# Reading substitutions in a minibinder against a ComF family protein

The target is a ComF family protein from Myxococcia.

Target sequence: MVWRSLEILWPTRCAGCDTEGHGQLCGACDTALQIRALAALPGELAGGFAAAAYDGPLGIALKRAKYGRDPALLSLLAARFAQIVAPFALGGVFDAVVPVPSPWTRVIARGFSTGAVLSHHLCRTTGLPLRHALRLRPGRRNAGLDAIERRSNLEGRLWLRRAVPGRVLLIDDVFTTGSTARAAARQLLRGPTRSVWIATLCVSETRGDDPSRGNPPLVRTRD

Starting binder sequence: MSEKLKKAYEKLERMEKEGKIDIKDDRRYGNMIILVVKLKAKNREDQLEFAEALIEFLEELKKSS

Folding the sequences together gives this model.
């Protein structure tokens, strides 16, 4: 039994639902971890995976880890992410795992980079090589914009630092529109990368909520 | 629909009939389709078989889009 498993078993408040006595992520919230295959992605992304919906308990837990500066909670989430995604990282025959970089101002503010923590746990679980191949260019406008820059505005600042041949698995914390992931993929494809996939802890499934948006299942009824 | 896409989909259907996975959702969210799957199999071989089948399906689906 590893120390991380012992910490999960002892009573604390669940980061997903605040229930006591079931560890940092209770069994009910843990069941929200179900692979989400991201199909028909536009542009440079061949496909993707997410471990959970962003608008559920895992999204709540992720926000608590990030904004509460809780590296132990982030490590727990990253370990579960790695367990959920590992079969797909291995089954996809990827040559490397590449984190999407975080702005340095966020790393200073939080004490960690979420993409790096997620990537580290996945690579430890799978044995896949970890390559920090992407970097962010220092912006000419470093003031308030860089400090509060939204994720979707990073695409113009990404640079390929090192060539990564073959099939690459990008790692990030949340997939929304895919703009950052596509920008990262474009940089990788400038080199010898042949295809790029994305894996994230969470994906935004309810962007622009509409109570009447009961779209029918597409895969099971497709023709 | 290509023969490769049909074969990939049939692998996923077989795994669901065998109780190894549950396909929970397959809806459009903006610019993408999300397939939500509960992996029920506990052994590594079945988990890898599912992962390979799902990846093949996603690759073929993109080619057909």
């Amino acid at each position: 039994m590893v120390w991380r498993s012992l910490e999960i078993l002892w009573p604390t408040r669940c980061a997903g639902c605040d229930t006591e006595g079931h560890g940092q992520l209770c069994g009910a919230c843990d069941t929200a971890l179900q692979i989400r295959a991201l199909a028909a992605l536009p542009g440079e992304l061949a496909g993707g995976f997410a471990a959970a919906a962003y608008d559920g308990p895992l999204g709540i837990a992720l926000k608590r880890a990030k904004y509460g500066r809780d590296p132990a909670l982030l490590s727990l989430l990253a370990a579960r992410f790695a367990q959920i995604v590992a079969p797909f990282a291995l089954g996809g025959v990827f040559d490397a795992v590449v984190p999407v970089p975080s702005p340095w101002t966020r790393v200073i503010a939080r004490g960690f980079s979420t993409g790096a923590v997620l990537s580290h746990h996945l690579c430890r679980t799978t044995g896949l090589p970890l390559r920090h191949a992407l970097r962010l260019r220092p912006g000419r406008r470093n003031a308030g914009l860089d400090a509060i820059e939204r994720r979707s505005n990073l695409e113009g600042r990404l640079w390929l630092r090192r060539a990564v041949p073959g099939r690459v698995l990008l790692i990030d914390d949340v997939f929304t529109t895919g703009s950052t992931a596509r920008a990262a993929a474009r940089q990788l494809l400038r080199g010898p990368t042949r295809s790029v996939w994305i894996a994230t802890l969470c994906v935004s499934e309810t962007r622009g909520d509409d109570p009447s948006r009961g779209n029918p299942p597409l895969v099971r009824t497709r023709d | 629909m290509s023969e490769k896409l049909k074969k990939a989909y049939e692998k996923l259907e077989r795994m669901e009939k065998e109780g190894k996975i549950d396909i929970k959702d397959d809806r459009r969210y903006g610019n993408m389709i999300i397939l939500v799957v509960k992996l029920k199999a506990k052994n590594r071989e079945d988990q890898l078989e599912f992962a390979e089948a799902l990846i093949e399906f996603l690759e073929e689906l993109k080619k057909s889009s």

Every structure and every effect reported here rests on computational prediction, not measurement.

## 1. Q47F/E59H

Compared with the starting design, our initial reference, Q47F/E59H is expected to hurt greatly. In the binder's second helix, Q47 rests against target P87, while E59 forms a salt bridge with target R167 and lies against W197. The mutant has no reliable pose, so its new contacts cannot be read, and neither substitution can be singled out.

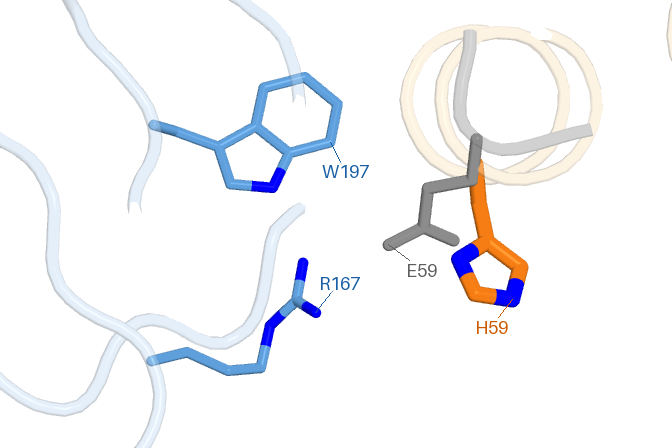
E59H laid onto the reference pose near target R167 and W197, with the old side chain gray, the new one orange and target residues blue. Throughout, dashed lines are the polar contacts of just the one model drawn; the text counts only contacts that most of the models share.

## 2. K24F/L58A

K24F/L58A is also expected to hurt severely. Binder K24, in the first strand, only grazes the target, whereas L58, in the second helix, fills a hydrophobic patch of target A37, A39, F49 and W197. Alanine would plausibly leave a cavity there, but the mutant's placement is uncertain and K24F may contribute.

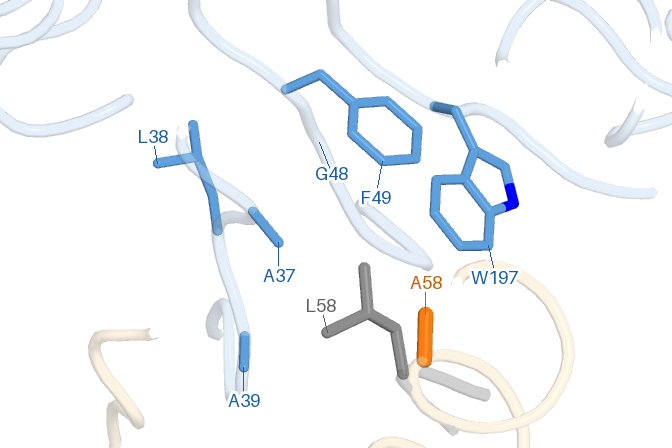
L58A laid onto the reference pose near target A37, A39, F49 and W197.

## 3. Y29K/N31D

Y29K/N31D is expected to help, and this mutant becomes the reference. Binder Y29, in the first strand, lay against target E205. Lysine instead hydrogen bonds to the backbone of target T176 and S204, and binder R27 gains a salt bridge with E205. Loop position 31 remains marginal to the interface. The lysine's reach toward backbone oxygens is the likelier benefit, although the pair is not separated.

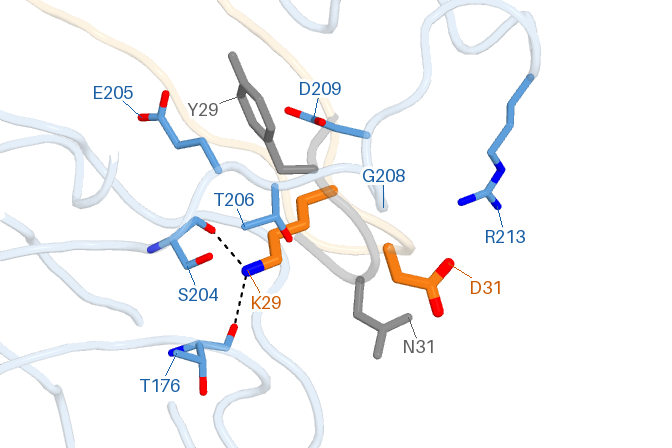
Y29K/N31D near target T176, S204 and E205.

## 4. Y9M/I55W

The pair Y9M/I55W is expected to hurt. In the binder's first helix, methionine keeps the tyrosine's contact with target V219. In the second, tryptophan keeps the contacts of I55 with target F49, F88, G91 and W197, adds G92 and F94, and hydrogen bonds to the F88 backbone. Yet binder L48, E52 and E59 each lose a contact, suggesting that the bulky ring displaces its own helix.

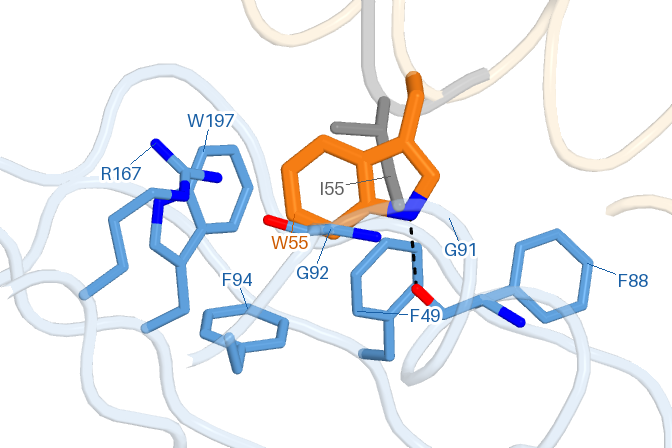
I55W among target F49, F88, G91, G92, F94 and W197.

## 5. D31W/V37M

We expect D31W/V37M to hurt considerably. Binder D31 only brushes target A40, while V37, in the second strand, pairs backbone to backbone with target I35. Valine's branched side chain favors a strand, so methionine may weaken this pairing. With no dependable pose, the tryptophan is just as much a suspect.

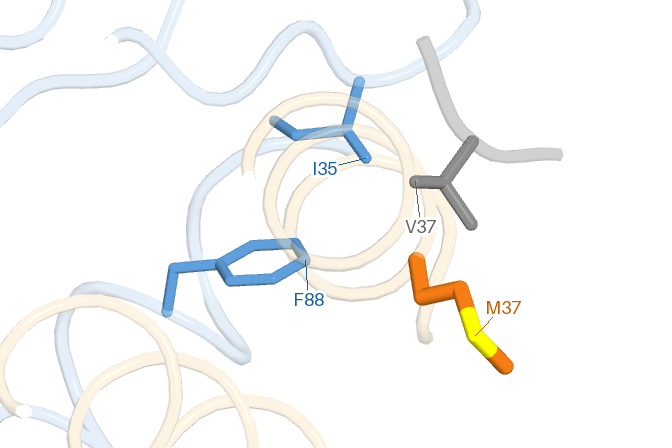
V37M laid onto the reference pose near target I35 and F88.

## 6. V36T/L54M

V36T/L54M is expected to help and is carried forward. Binder T36, in the second strand, touches target R36 as valine did. In the second helix, M54 meets the same target A37, F49 and F88 as leucine, and elsewhere binder R27 loses its salt bridge. Flexible methionine may fit the patch better, but the contacts do not explain the gain.

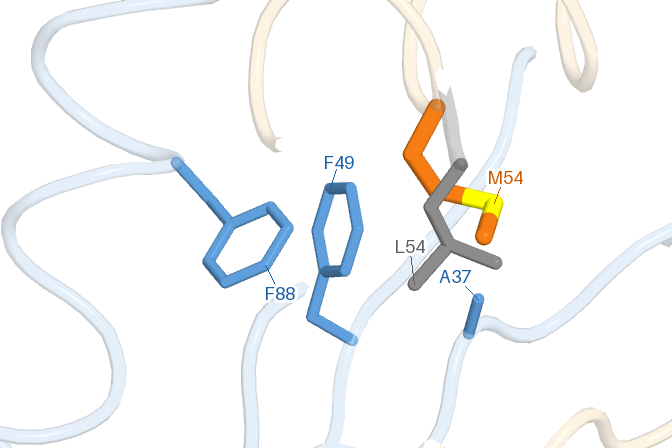
L54M against target A37, F49 and F88.

## 7. R27E/E59K

Reversing two charges with R27E/E59K is expected to hurt. Binder R27 loses its faint contact with target E205. K59 still lies against target W197, but a positive charge now sits beside R167 in place of the salt bridge. Repulsion is a reasonable inference, possibly at both sites, and binder K29 also stops resting on target S204.

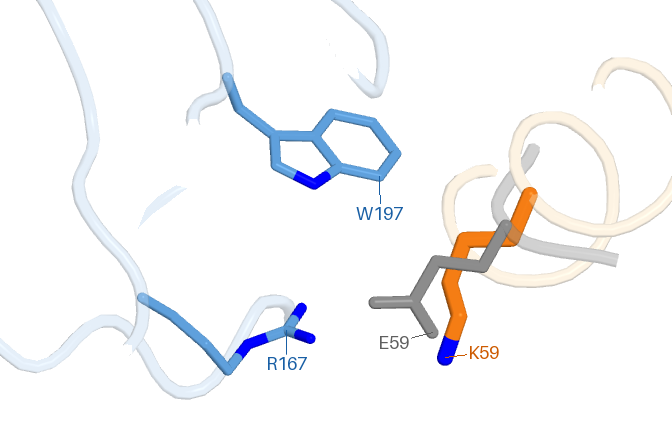
E59K beside target R167 and W197.

## 8. L35K/A51L

L35K/A51L is expected to hurt badly. Binder L35 pairs its backbone with target A37, and A51, in the second helix, sits against target P87 and F88. No trustworthy pose emerges. A charge in the paired strand may be costly, although the larger side chain at 51 could also matter.

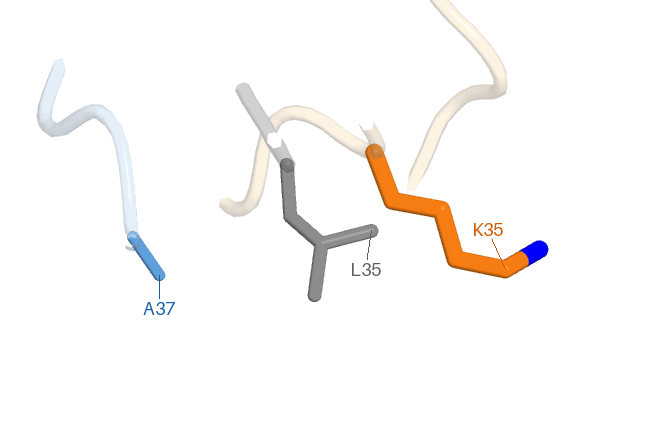
L35K laid onto the reference pose near target A37.

## 9. K24Q/A51Y

The mutant K24Q/A51Y is expected to hurt a great deal. Binder K24 scarcely reaches target Q34, while tyrosine must fit where A51 meets target P87 and F88. Its rigid ring may crowd that surface. However, the pose is unresolved, and both mutants that replace K24 fare very poorly, so the cause stays open.

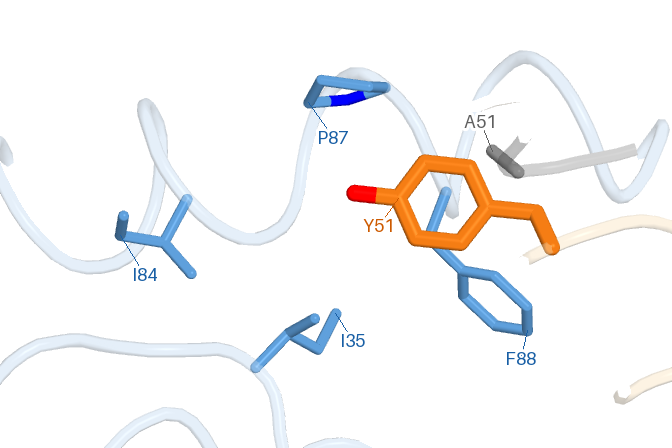
A51Y near target I35, I84, P87 and F88.

## 10. I55Y/E59M

I55Y/E59M is expected to hurt. Like tryptophan, tyrosine at binder position 55 reaches target G92 and F94 and hydrogen bonds to the F88 backbone. M59 keeps target W197 but gives up the R167 salt bridge. Binder E52 again loses target G91, and K62 loses its hydrogen bond to target G43. The recurring pattern suggests that a ring at 55 gains contacts at its neighbors' expense.

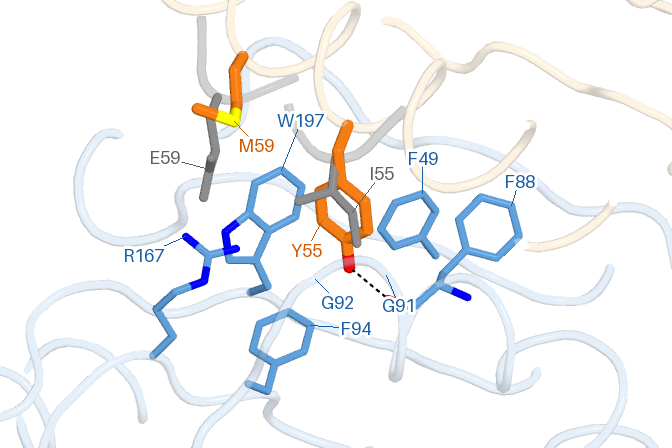
I55Y/E59M near target F49, F88, G92, F94, R167 and W197.

## 11. D31Y/F50I

Together, D31Y/F50I are expected to hurt. Binder Y31 reaches target T206 and P211 and makes a backbone hydrogen bond to E205. In the second helix, isoleucine drops the contacts that F50 made with target I35 and F88. The binder shifts, and its K29 loses both backbone hydrogen bonds to the target, which may outweigh the new loop contacts.

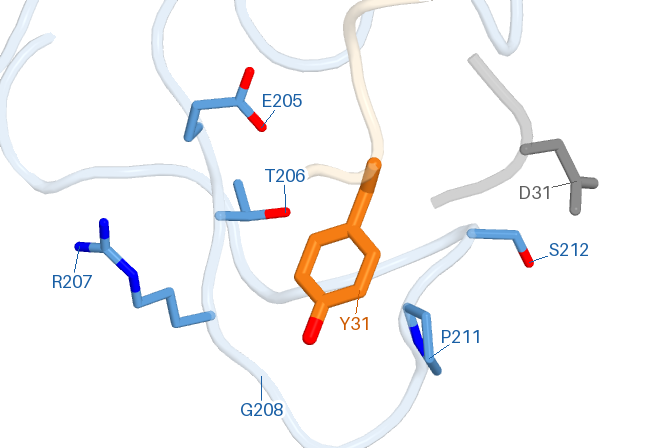
D31Y near target E205, T206 and P211, with the old binder laid onto the new pose.

## 12. D31E/I34K

D31E/I34K is expected to hurt sharply. Binder D31 is peripheral, but I34, in the second strand, lies across target R36, L38 and E205. Lysine would replace a branched hydrophobic group with a positive charge near an arginine. That is a plausible cause, though the mutant cannot be placed with confidence.

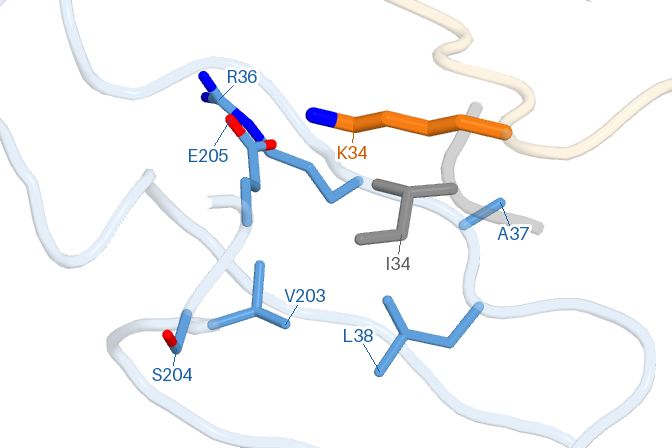
I34K laid onto the reference pose near target R36, L38 and E205.

## 13. D31Q/L35Q

We expect D31Q/L35Q to hurt heavily. Binder Q35 loses the backbone pairing that leucine had with target A37 and only skims P217 and L218. The binder moves, with its residues 30 to 32 meeting target T221 and D223, and its K29 loses its hydrogen bonds. A polar side chain at 35 may fail to hold the strand in place, although D31Q accompanies it.

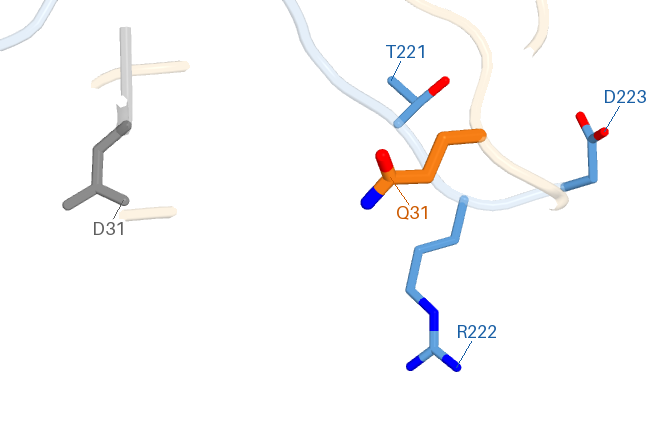
D31Q near target T221, R222 and D223, with the old binder laid onto the new pose.

## 14. D22E/F50V

D22E/F50V is expected to help, giving a new reference. Binder position 22, in the first strand, has no stable target contact before or after. V50 gives up the phenylalanine's contacts with target I35 and F88, while binder V37 now rests on target I35 and binder L39 on target P87. Removing the ring may let the strand settle closer. Isoleucine also removed it in mutant 11, but alongside D31Y and a shifted pose, so the credit remains uncertain.

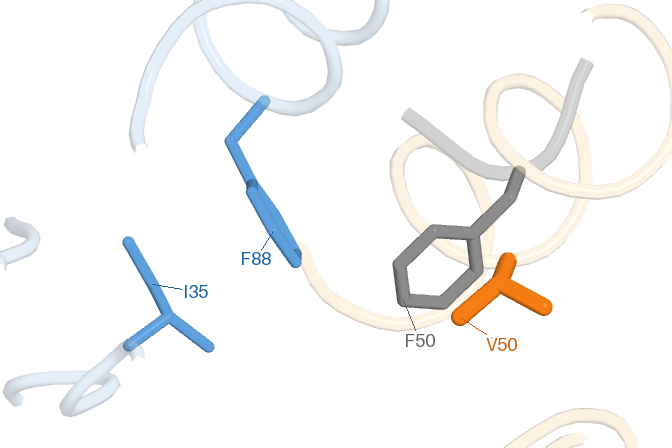
F50V near target I35 and F88.

## 15. D26N/R28S

D26N/R28S is expected to make little difference, so the reference stands. In the binder's first strand, D26 touches target P217 and hydrogen bonds to the L218 backbone; asparagine bonds to the P216 backbone instead. Binder R28 lies against target D209, whereas serine just grazes N215. This target loop appears to accept alternative polar contacts.

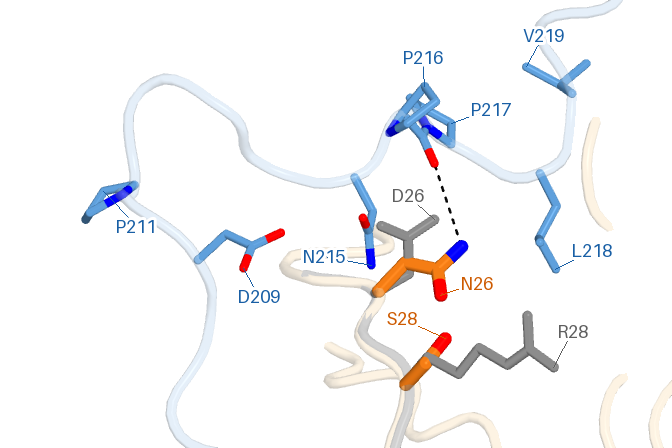
D26N/R28S near target D209, N215, P216, P217 and L218.

## 16. L35Y/E59M

The effect of L35Y/E59M is expected to be neutral, and it is not kept. Binder Y35 preserves the backbone pairing with target A37, and its side chain meets A39 instead of V219. Unlike lysine or glutamine, tyrosine offers a broad nonpolar face, which may explain the tolerance. Binder M59 retains target W197 without the salt bridge, so that bridge seems dispensable here.

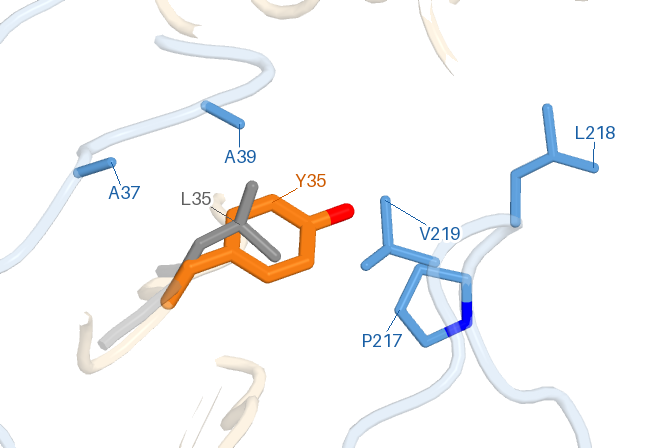
L35Y near target A37, A39 and V219.

## 17. A51Q/F57Y

A51Q/F57Y is expected neither to help nor to hurt, leaving the reference unchanged. Binder Q51 keeps the alanine's contact with target F88, adds V93, and hydrogen bonds to the F88 and L90 backbones. Position 57, in the same helix, stays marginal. Binder E52 and I55 lose target G91, perhaps offsetting the gains. Position 51 can therefore take a larger, flexible polar residue, at least with V50 beside it.

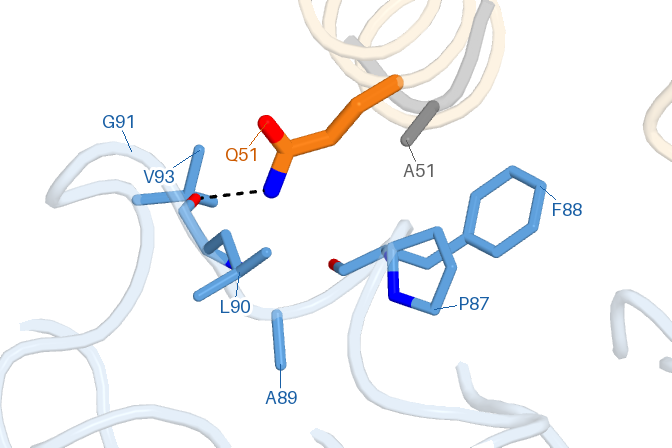
A51Q near target F88, L90, G91 and V93.

## 18. Y9Q/I34N

Y9Q/I34N is expected to hurt markedly. Binder Q9 loses the tyrosine's contact with target V219, and N34 loses the isoleucine's packing against target R36 and L38. The pose shifts, and binder K29 loses its hydrogen bonds. As with I34K, reduced hydrophobic contact at 34 is a likely factor, though Y9Q may share the cost.

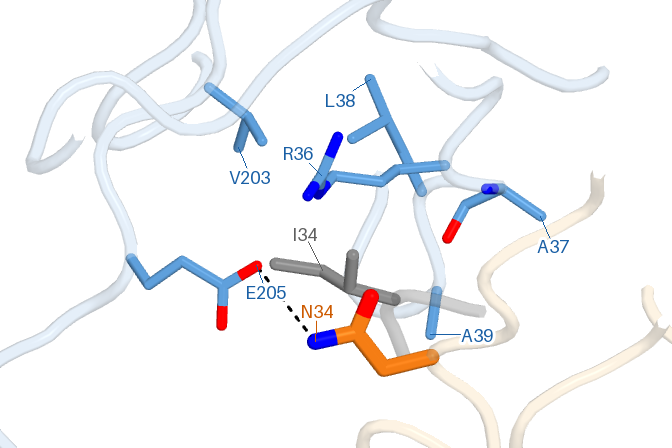
I34N near target R36, A37, L38 and A39.

## What the target asks of a binder

The best design is mutant 14, which carries D22E/Y29K/N31D/V36T/F50V/L54M. Its modelled interface is confident, and it is expected to be far better than the starting design.

Final binder sequence: MSEKLKKAYEKLERMEKEGKIEIKDDRRKGDMIILTVKLKAKNREDQLEVAEAMIEFLEELKKSS

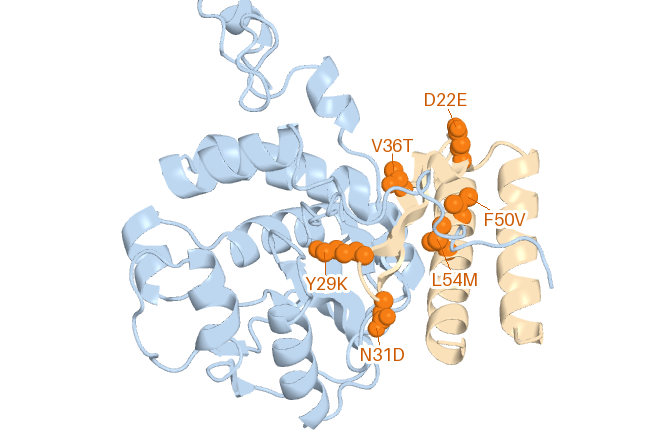
The final complex, with the target pale blue, the binder pale orange and side chains that differ from the start shown as orange spheres.

The predictions favor a binder strand whose positions 33, 35 and 37 pair with the backbone of target A39, A37 and I35. They favor a branched hydrophobic residue at 34 and leucine or tyrosine at 35. Nearby, lysine at binder position 29 supplies hydrogen bonds to the backbone of target T176 and S204.

On the binder's second helix, the predictions favor nonaromatic hydrophobic side chains at 54, 55 and 58, covering target A37, F49, F88 and W197, with valine at 50 and alanine or glutamine at 51. Binder position 59 accepts glutamate or methionine against target W197, and K62 hydrogen bonds to the backbone of target L41, G43 and L45.

The binder changes to avoid are lysine or an amide side chain at 34 or 35, an aromatic ring at 55, alanine at 58 and a positive charge facing target R167. Because every substitution is tested with a partner, these preferences remain inferences.